Target, the ABM domain-containing protein of Clavispora lusitaniae (possibly one domain of it): MPPFTPYYAVVFVSKMNDLSDEDAKEYEELATRMSDLATTQSGYLGVDSVRDESKKGITVSYWADLDSIRHWKLNSDHTMARNQRARFYSYCSTKITKVERAYDFSN

Starting antibody Fv: VH: QVQLVQSGAEVKKPGASVKVSCKASGFTFTNGFMHWVRQAPGQRLEWMGWIIPRTGKTIYDAKFQGRVTITRDTSASTAYMELSSLRSEDTAVYYCARQDGGEDALGVWGQGTLVTVSS VL: DIVMTQSPDSLAVSLGERATINCKSSQSLYARYSGKNFLAWYQQKPGQPPKLLIYWASNRASGVPDRFSGSGSGTDFTLTISSLQAEDVAVYYCKQSRRGTTFGGGTKVEIK

Predicted complex (target, then binder):
């Protein structure tokens, strides 16, 4: 087996509320700001994100080390205050995981 | 030591272009945002745009859209701002400035580059 | 587009006295989901680049003396220098970053 350098995946699962047009616009502005900010962080490796018609979403962000995740959490908490999350989500959870192996395929 | 060092003063004629460089040292260049701000003599500061050095993504103020191009060379830890179709009212000191977080605060500034546009 | 208006255009203050600078925005700078006002204050001395003093309306940047304080929310903001020192002679700018980025017109502070 070739050597593998472990990295981390932060798994965020959420269900969005039915938003007014105003709140949906504000959420989109926030999401763009957070996405831009994430790409500026040391240790950022990438992100995969989907949301279906039922407003259930899964975002997996990838990070080089735990310190990078801690720095990002501080910045994201300043960008989206914890007490404001209930305006946008009826449910959310975060799991910090270590990627011990990875296998990729593309055509 | 954290610093941004800009290229030297320039004198240009109307209709020309100018490209100002901003070399970073003392921090990881690909972290954060790099902004460009100008100041005409005796006037307020005027924001022009930013770049994310890691990705190359840019946002420009509407006033400069179509005339400004912000770029970077990550291997040289250097950001660039090019302004085309120069007019006399583009005479100003041009600054680069670094933002490292979501507070949108410009904590590190270059020394400024005077660009003079004279007919 | 958010218009930023500073007042006064200039003020003269005796050494050790309080200087008060006002900044008003045409739209609210409060972002509900962050709980922050995207308003910063900068100091610019002659021949120098600006220096960050305050971010998020009231947070002092690292190395900024305690005599500088920011207050306000929404559309009305204040920078206060509680005891003016000789080295505080400068032009002060507010800046919004809620929607794009816009600087105020500046306030020149002088020793009376």
């Amino acid at each position: 087996m070739p050597p593998f350098t472990p990295y981390y995946a932060v798994v965020f699962v959420s269900k969005m509320n039915d938003l007014s047009d105003e709140d949906a616009k504000e959420y989109e502005e926030l999401a763009t700001r957070m996405s831009d900010l994430a790409t500026t962080q040391s240790g950022y490796l990438g992100v995969d994100s989907v949301r279906d018609e039922s407003k259930k979403g899964i975002t997996v962000s990838y990070w080089a080390d735990l310190d990078s995740i801690r720095h990002w959490k501080l910045n994201s908490d300043h960008t989206m205050a914890r007490n404001q999350r209930a305006r946008f989500y009826s449910y959310c959870s975060t799991k910090i995981t270590k990627v011990e192996r990875a296998y990729d395929f593309s055509n | 030591q954290v610093q941004l060092v800009q290229s030297g003063a320039e004198v240009k004629k109307p209709g020309a272009s100018v490209k100002v460089s901003c070399k970073a040292s003392g921090f990881t260049f690909t972290n954060g945002f790099m902004h460009w701000v100008r100041q005409a003599p005796g006037q307020r500061l005027e924001w022009m745009g930013w770049i994310i050095p890691r990705t190359g993504k840019t946002i420009y103020d509407a006033k400069f859209q179509g005339r400004v191009t912000i770029t970077r060379d990550t291997s040289a830890s250097t950001a660039y701002m090019e302004l085309s179709s120069l007019r006399s009212e583009d005479t100003a000191v041009y600054y680069c400035a670094r933002q490292d977080g979501g507070e949108d605060a410009l904590g590190v500034w270059g020394q400024g580059t005077l660009v003079t546009v004279s007919s | 587009d958010i218009v930023m208006t500073q007042s006064p255009d200039s003020l003269a203050v005796s050494l050790g006295e309080r200087a008060t600078i006002n900044c008003k925005s045409s739209q609210s700078l409060y972002a509900r989901y962050s709980g922050k006002n995207f308003l910063a204050w900068y100091q610019q001395k002659p021949g120098q680049p600006p220096k960050l003093l305050i971010y998020w309306a009231s947070n002092r940047a690292s190395g900024v003396p305690d005599r500088f304080s920011g207050s306000g929310s929404g559309t009305d903001f204040t920078l206060t220098i509680s005891s003016l020192q000789a080295e505080d002679v400068a032009v002060y700018y507010c800046k919004q970053s809620r929607r794009g980025t816009t600087f105020g017109g500046g306030t020149k502070v002088e020793i009376k």

The site was largely helical. One stretch ran from the acidic Asp23, Glu26 and Glu29, past Arg33, Asp36, Leu37, Thr39 and Thr40, into a loop bearing Gln41 and Ser42. A second included His78, Thr79, Ala81, Arg87 and Phe88. The heavy chain covered the region from Asp36 to Ser42, while the light chain met the acidic residues, Arg33 and the second stretch.

Antibody residues carry the prefix H: or L: and are numbered sequentially along each chain; target residues have no prefix. Every structure and every gain or loss described here was computed, not measured.

H:F33Y, in CDR-H1, was expected to help relative to the starting design. H:Phe33 had packed against Asp36, Leu37 and Thr40. Tyrosine kept the latter two contacts and added a hydrogen bond to the Leu37 backbone, while L:Arg98 gained a backbone hydrogen bond with Arg33. A polar group may have suited this partly polar surface better than a bare ring. The variant became the working design.

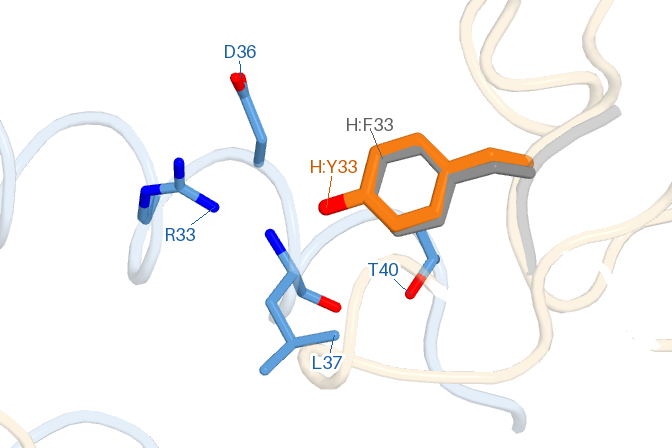
H:F33Y beside Arg33, Asp36, Leu37 and Thr40, with the old side chain gray, the new one orange and target residues blue. These views use one predicted model apiece and draw its polar contacts as dashes; the text follows the consensus of the predictions, so the two can differ.

H:G101Y, in CDR-H3, made binding much less likely, by the model. H:Gly101 had only grazed Leu37, and with tyrosine there the antibody could not be placed reliably. The loop probably lay too close to the helix to admit a large ring, or needed the backbone freedom of glycine.

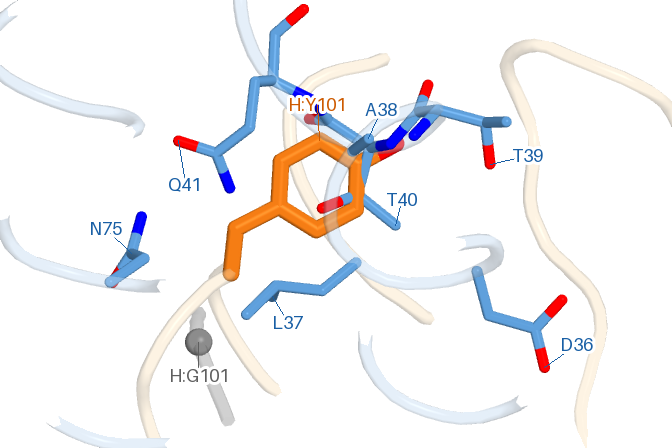
H:G101Y and the target from Asp36 to Gln41, with Asn75.

L:R32Y, in CDR-L1, was expected to hurt badly. L:Arg32 had formed a salt bridge with Asp23 while lying near the like-charged Arg87. Tyrosine removed that possible repulsion, but also the ion pair, and no dependable complex emerged. Something particular to arginine appeared to outweigh the cost of its positive neighbour.

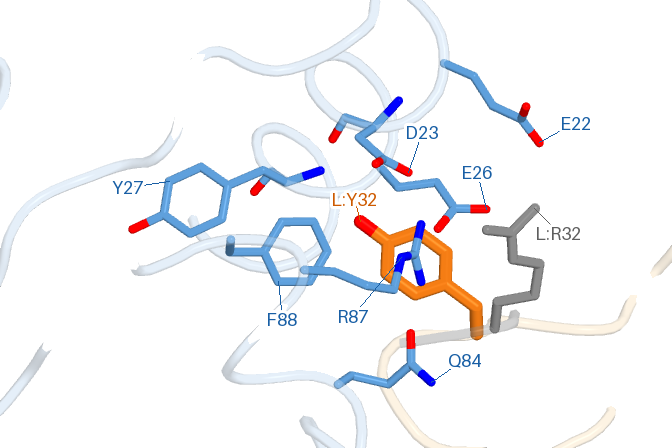
L:R32Y among Asp23, Glu26, Gln84, Arg87 and Phe88.

With H:Y33K, the model rated binding far less likely. The tyrosine had bonded to the Leu37 backbone and rested against Leu37 and Thr40, whereas the lysine variant had no well-defined binding mode. Although Asp36 was nearby, a positive charge may have been poorly accommodated next to the hydrophobic Leu37 and the positive Arg33.

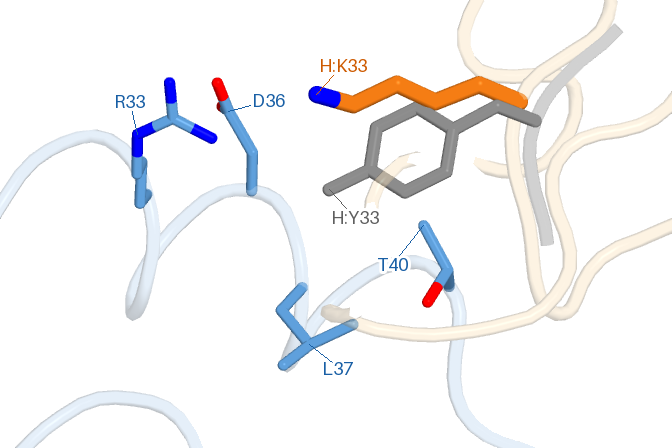
H:Y33K with Arg33, Asp36, Leu37 and Thr40.

A large setback was predicted for H:I52S in CDR-H2. H:Ile52 had lain against Asp36 and Thr40, on successive turns of the helix. Serine is too short and polar to supply the same nonpolar surface, which could explain why the model no longer settled on a complex.

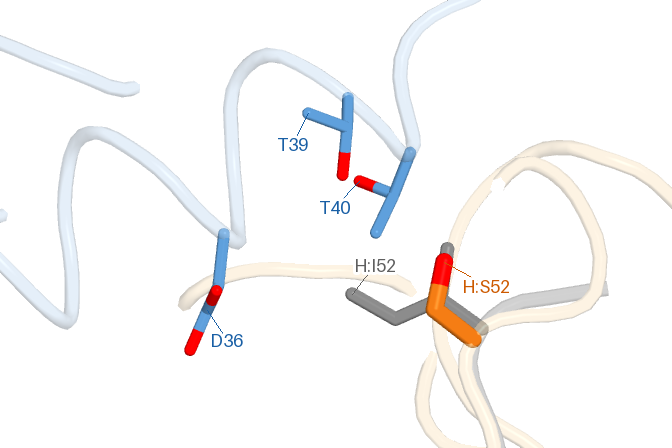
H:I52S facing Asp36, Thr39 and Thr40.

H:T55I, in the same loop, was also expected to hurt considerably. H:Thr55 had packed against Thr39, and the placement of the isoleucine variant was uncertain. Both side chains branch at the beta carbon, so the added bulk or the missing hydroxyl, which might have supported the loop's turn, was the likelier cause.

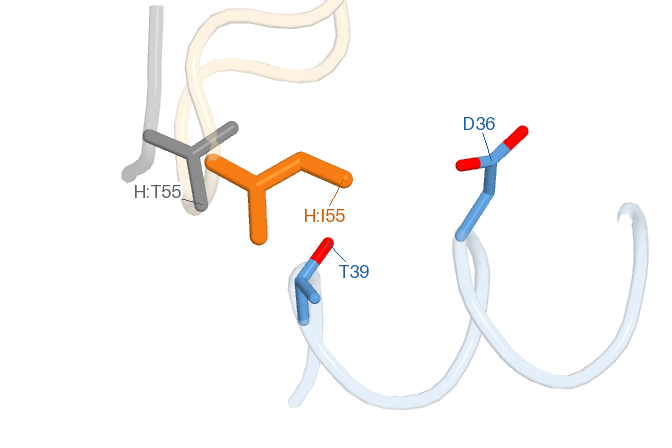
H:T55I near Asp36 and Thr39.

H:G32Q left the antibody much less likely to bind, by the model. H:Gly32 in CDR-H1 had made a main-chain hydrogen bond with the backbone of Thr40. Glutamine retains the backbone groups for such a bond, but its side chain may have prevented the close approach required, and no reliable arrangement was found.

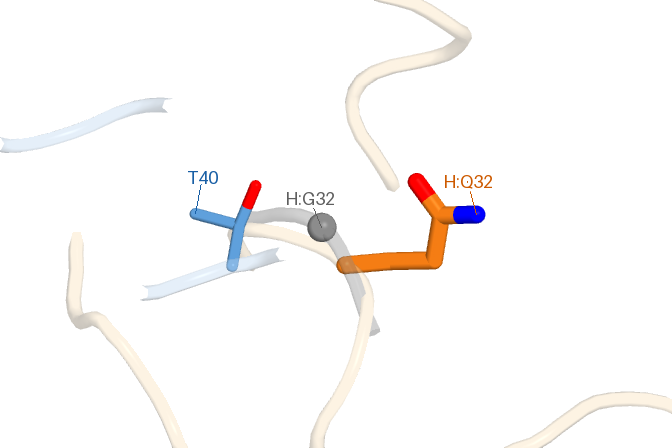
H:G32Q next to Thr40.

H:Y33Q was expected to help. Glutamine gave up the tyrosine's hydrogen bond and packing, and only brushed Thr40. Elsewhere, H:Ile52 gained contact with Thr39, H:Arg54 with Tyr44 and L:Tyr33 with Arg33, while H:Lys57 lost its packing against Asp36 and L:Arg32 its salt bridge with Asp23.

Neither the ring nor its hydrogen bond had therefore been essential. A smaller, neutral side chain may have let neighbouring loops settle against the target, and the contrast with lysine pointed to charge as that residue's problem. This variant became the working design.

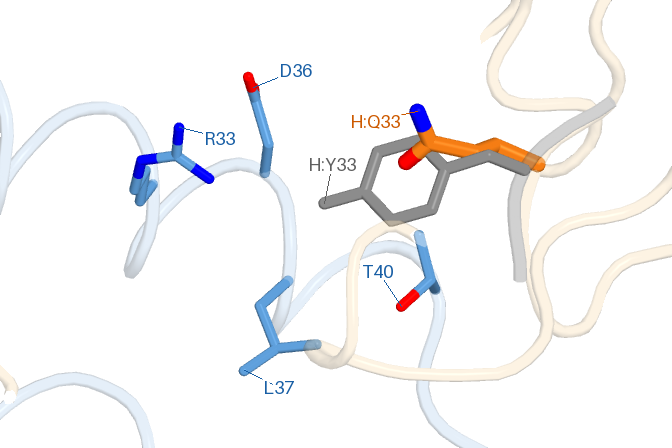
H:Y33Q alongside Arg33, Asp36, Leu37 and Thr40.

H:Q99E, at the base of CDR-H3, was expected to do substantial harm. H:Gln99 had no persistent contact with the target, yet the glutamate variant could not be positioned with confidence. The contacts did not explain this. As the two residues are nearly the same shape, the new charge may have disturbed the loop itself.

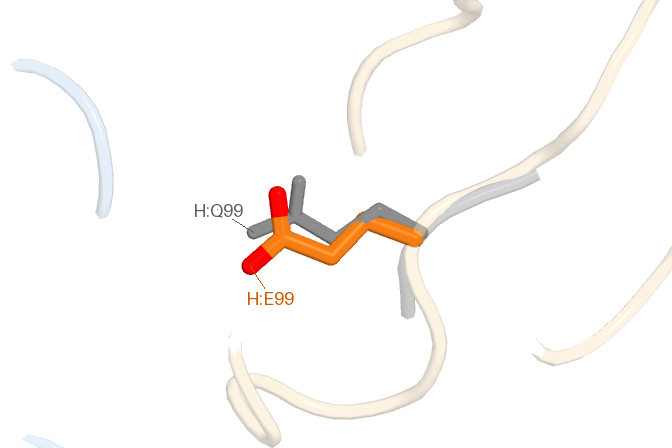
H:Q99E, with no target residue close enough to be drawn.

By the model, L:R32K was far less likely to bind than the working design. L:Arg32 now packed against Arg87, without its earlier salt bridge. Lysine preserved the charge but yielded no dependable complex. Together with the tyrosine result, this suggested a role for the flat guanidinium group, which can stack against another arginine despite their like charges.

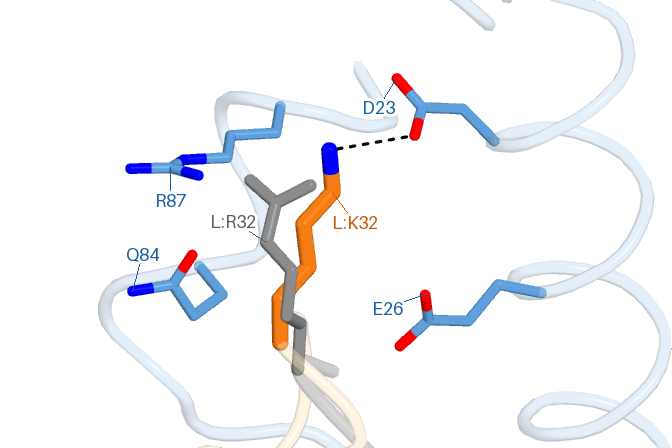
L:R32K among Asp23, Glu26, Gln84 and Arg87.

H:L106I, in CDR-H3, made binding more likely, by the model. Neither leucine nor isoleucine touched the target consistently, so direct contacts offered no explanation. Moving the side-chain branch closer to the backbone may have steadied the loop or altered packing within the antibody. The edit joined H:Gln33 in the working design.

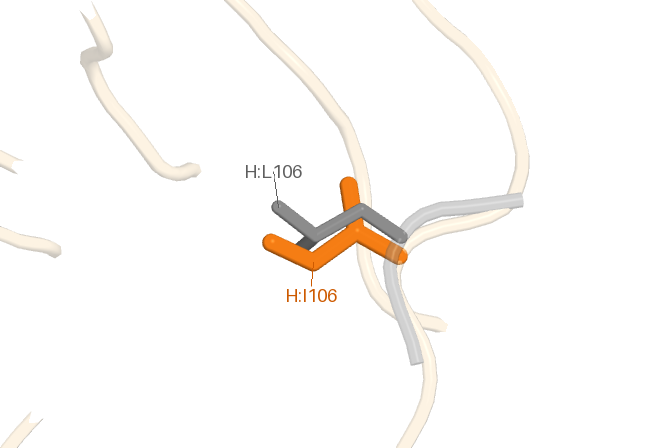
H:L106I, with no target residue within drawing range.

H:G101P was expected to hurt severely. H:Gly101 had been in light contact with Leu37, Thr40, Gln41 and Asn75. Proline made no lasting contact, the antibody shifted on the target, and L:Lys36 lost its packing against His78. Since both a bulky ring and a rigid residue fared poorly here, the position seemed to need the small size or flexibility of glycine.

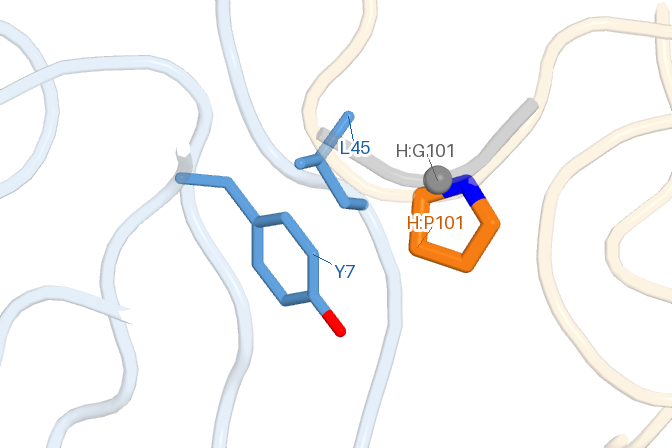
H:G101P with Tyr7 and Leu45, the earlier binder overlaid on the variant's pose.

For L:W56P, in CDR-L2, the model indicated a much lower chance of binding. L:Trp56 had packed against His78, offering the histidine a broad aromatic surface. Proline removed that surface and constrained the backbone, and either change could have accounted for the absence of a well-defined complex.

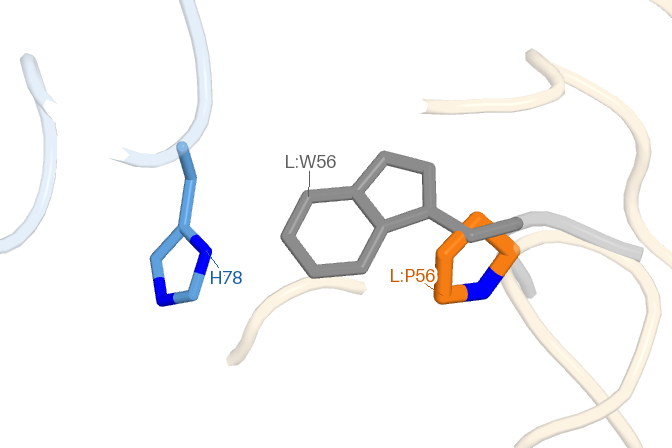
L:W56P opposite His78.

H:I52W was expected to be strongly detrimental. H:Ile52 by then touched Asp36, Thr39 and Thr40, and its replacement by tryptophan left the binding mode unresolved. With serine apparently too small and tryptophan probably too large, this patch seemed to call for a medium-sized hydrophobic side chain.

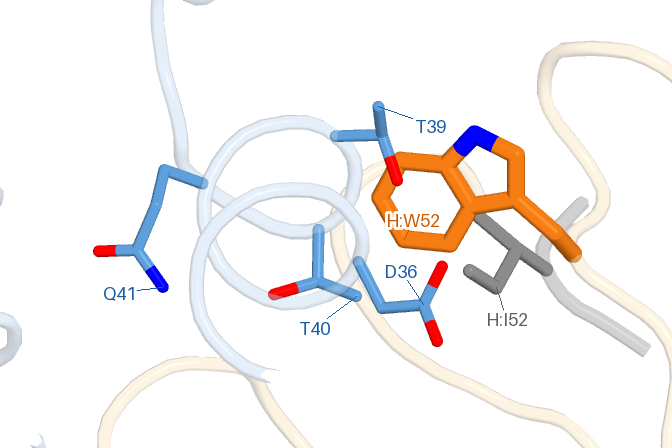
H:I52W facing Asp36, Thr39, Thr40 and Gln41.

H:Q99E, now made in the design carrying H:Ile106, was again expected to hurt greatly. As before, the glutamine had no steady partner on the target and glutamate gave no reliable placement. The nearby isoleucine had not made the charge tolerable, and the contacts still supplied no reason.

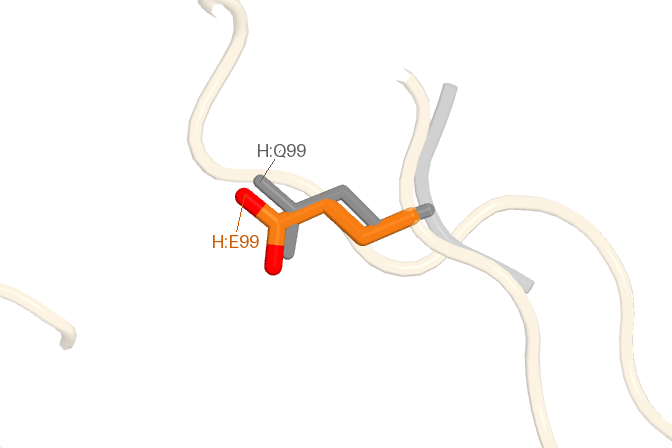
H:Q99E in the H:Ile106 design, with no target residue near enough to show.

L:R32K, repeated in the same background, was once more far less likely to bind, by the model. Arginine had still rested against Arg87, and lysine again produced no trustworthy complex. The repeat supported the inference that positive charge alone was insufficient here.

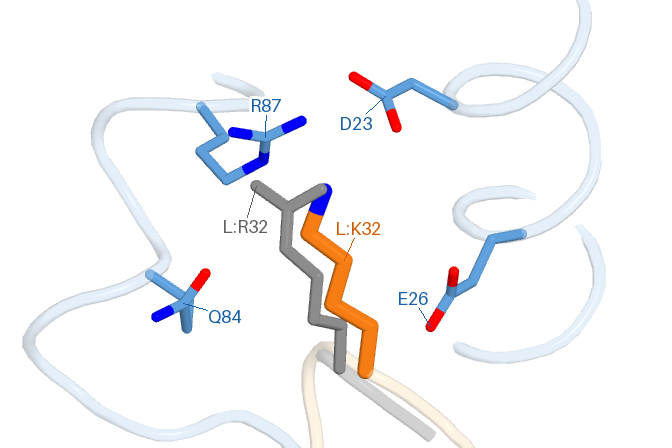
L:R32K in the H:Ile106 design, near Asp23, Glu26, Gln84 and Arg87.

The best design overall carried H:F33Q/L106I and an unchanged light chain. It had a confidently predicted interface and, by the model, was far more likely to bind than the starting antibody.

Final sequence: VH: QVQLVQSGAEVKKPGASVKVSCKASGFTFTNGQMHWVRQAPGQRLEWMGWIIPRTGKTIYDAKFQGRVTITRDTSASTAYMELSSLRSEDTAVYYCARQDGGEDAIGVWGQGTLVTVSS VL: DIVMTQSPDSLAVSLGERATINCKSSQSLYARYSGKNFLAWYQQKPGQPPKLLIYWASNRASGVPDRFSGSGSGTDFTLTISSLQAEDVAVYYCKQSRRGTTFGGGTKVEIK

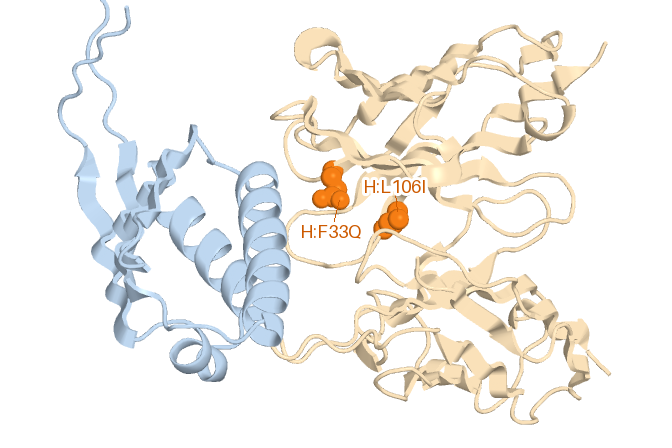
The whole final complex, with the target pale blue, the binder pale orange and the side chains changed by H:F33Q/L106I as orange spheres.

Against the helix and loop from Asp36 to Tyr44, the predictions favored a close heavy-chain fit: H:Gly32 for the backbone bond with Thr40, medium-sized hydrophobic H:Ile52 over Asp36, Thr39 and Thr40, small H:Thr55 against Thr39, and glycine at H:101. Neutral, polar glutamine was preferred at H:33. H:Arg54 bonded to the Thr39 and Gln41 backbones and H:Lys57 paired with Asp36, although neither was varied.

On the light chain, the predictions favored arginine at L:32 beside Arg87 and tryptophan at L:56 against His78. L:Tyr33 made extensive contacts, including Leu30, Arg33 and Phe88, and L:Arg98 paired with Glu26 and Glu29; these too were untested. Away from direct contact, isoleucine at H:106 and glutamine at H:99 were preferred. The changes to avoid, by the model, were replacing either glycine, introducing lysine at H:33 or glutamate at H:99, greatly shrinking or enlarging H:Ile52, putting isoleucine at H:55 or proline at L:56, and exchanging L:Arg32 even for lysine.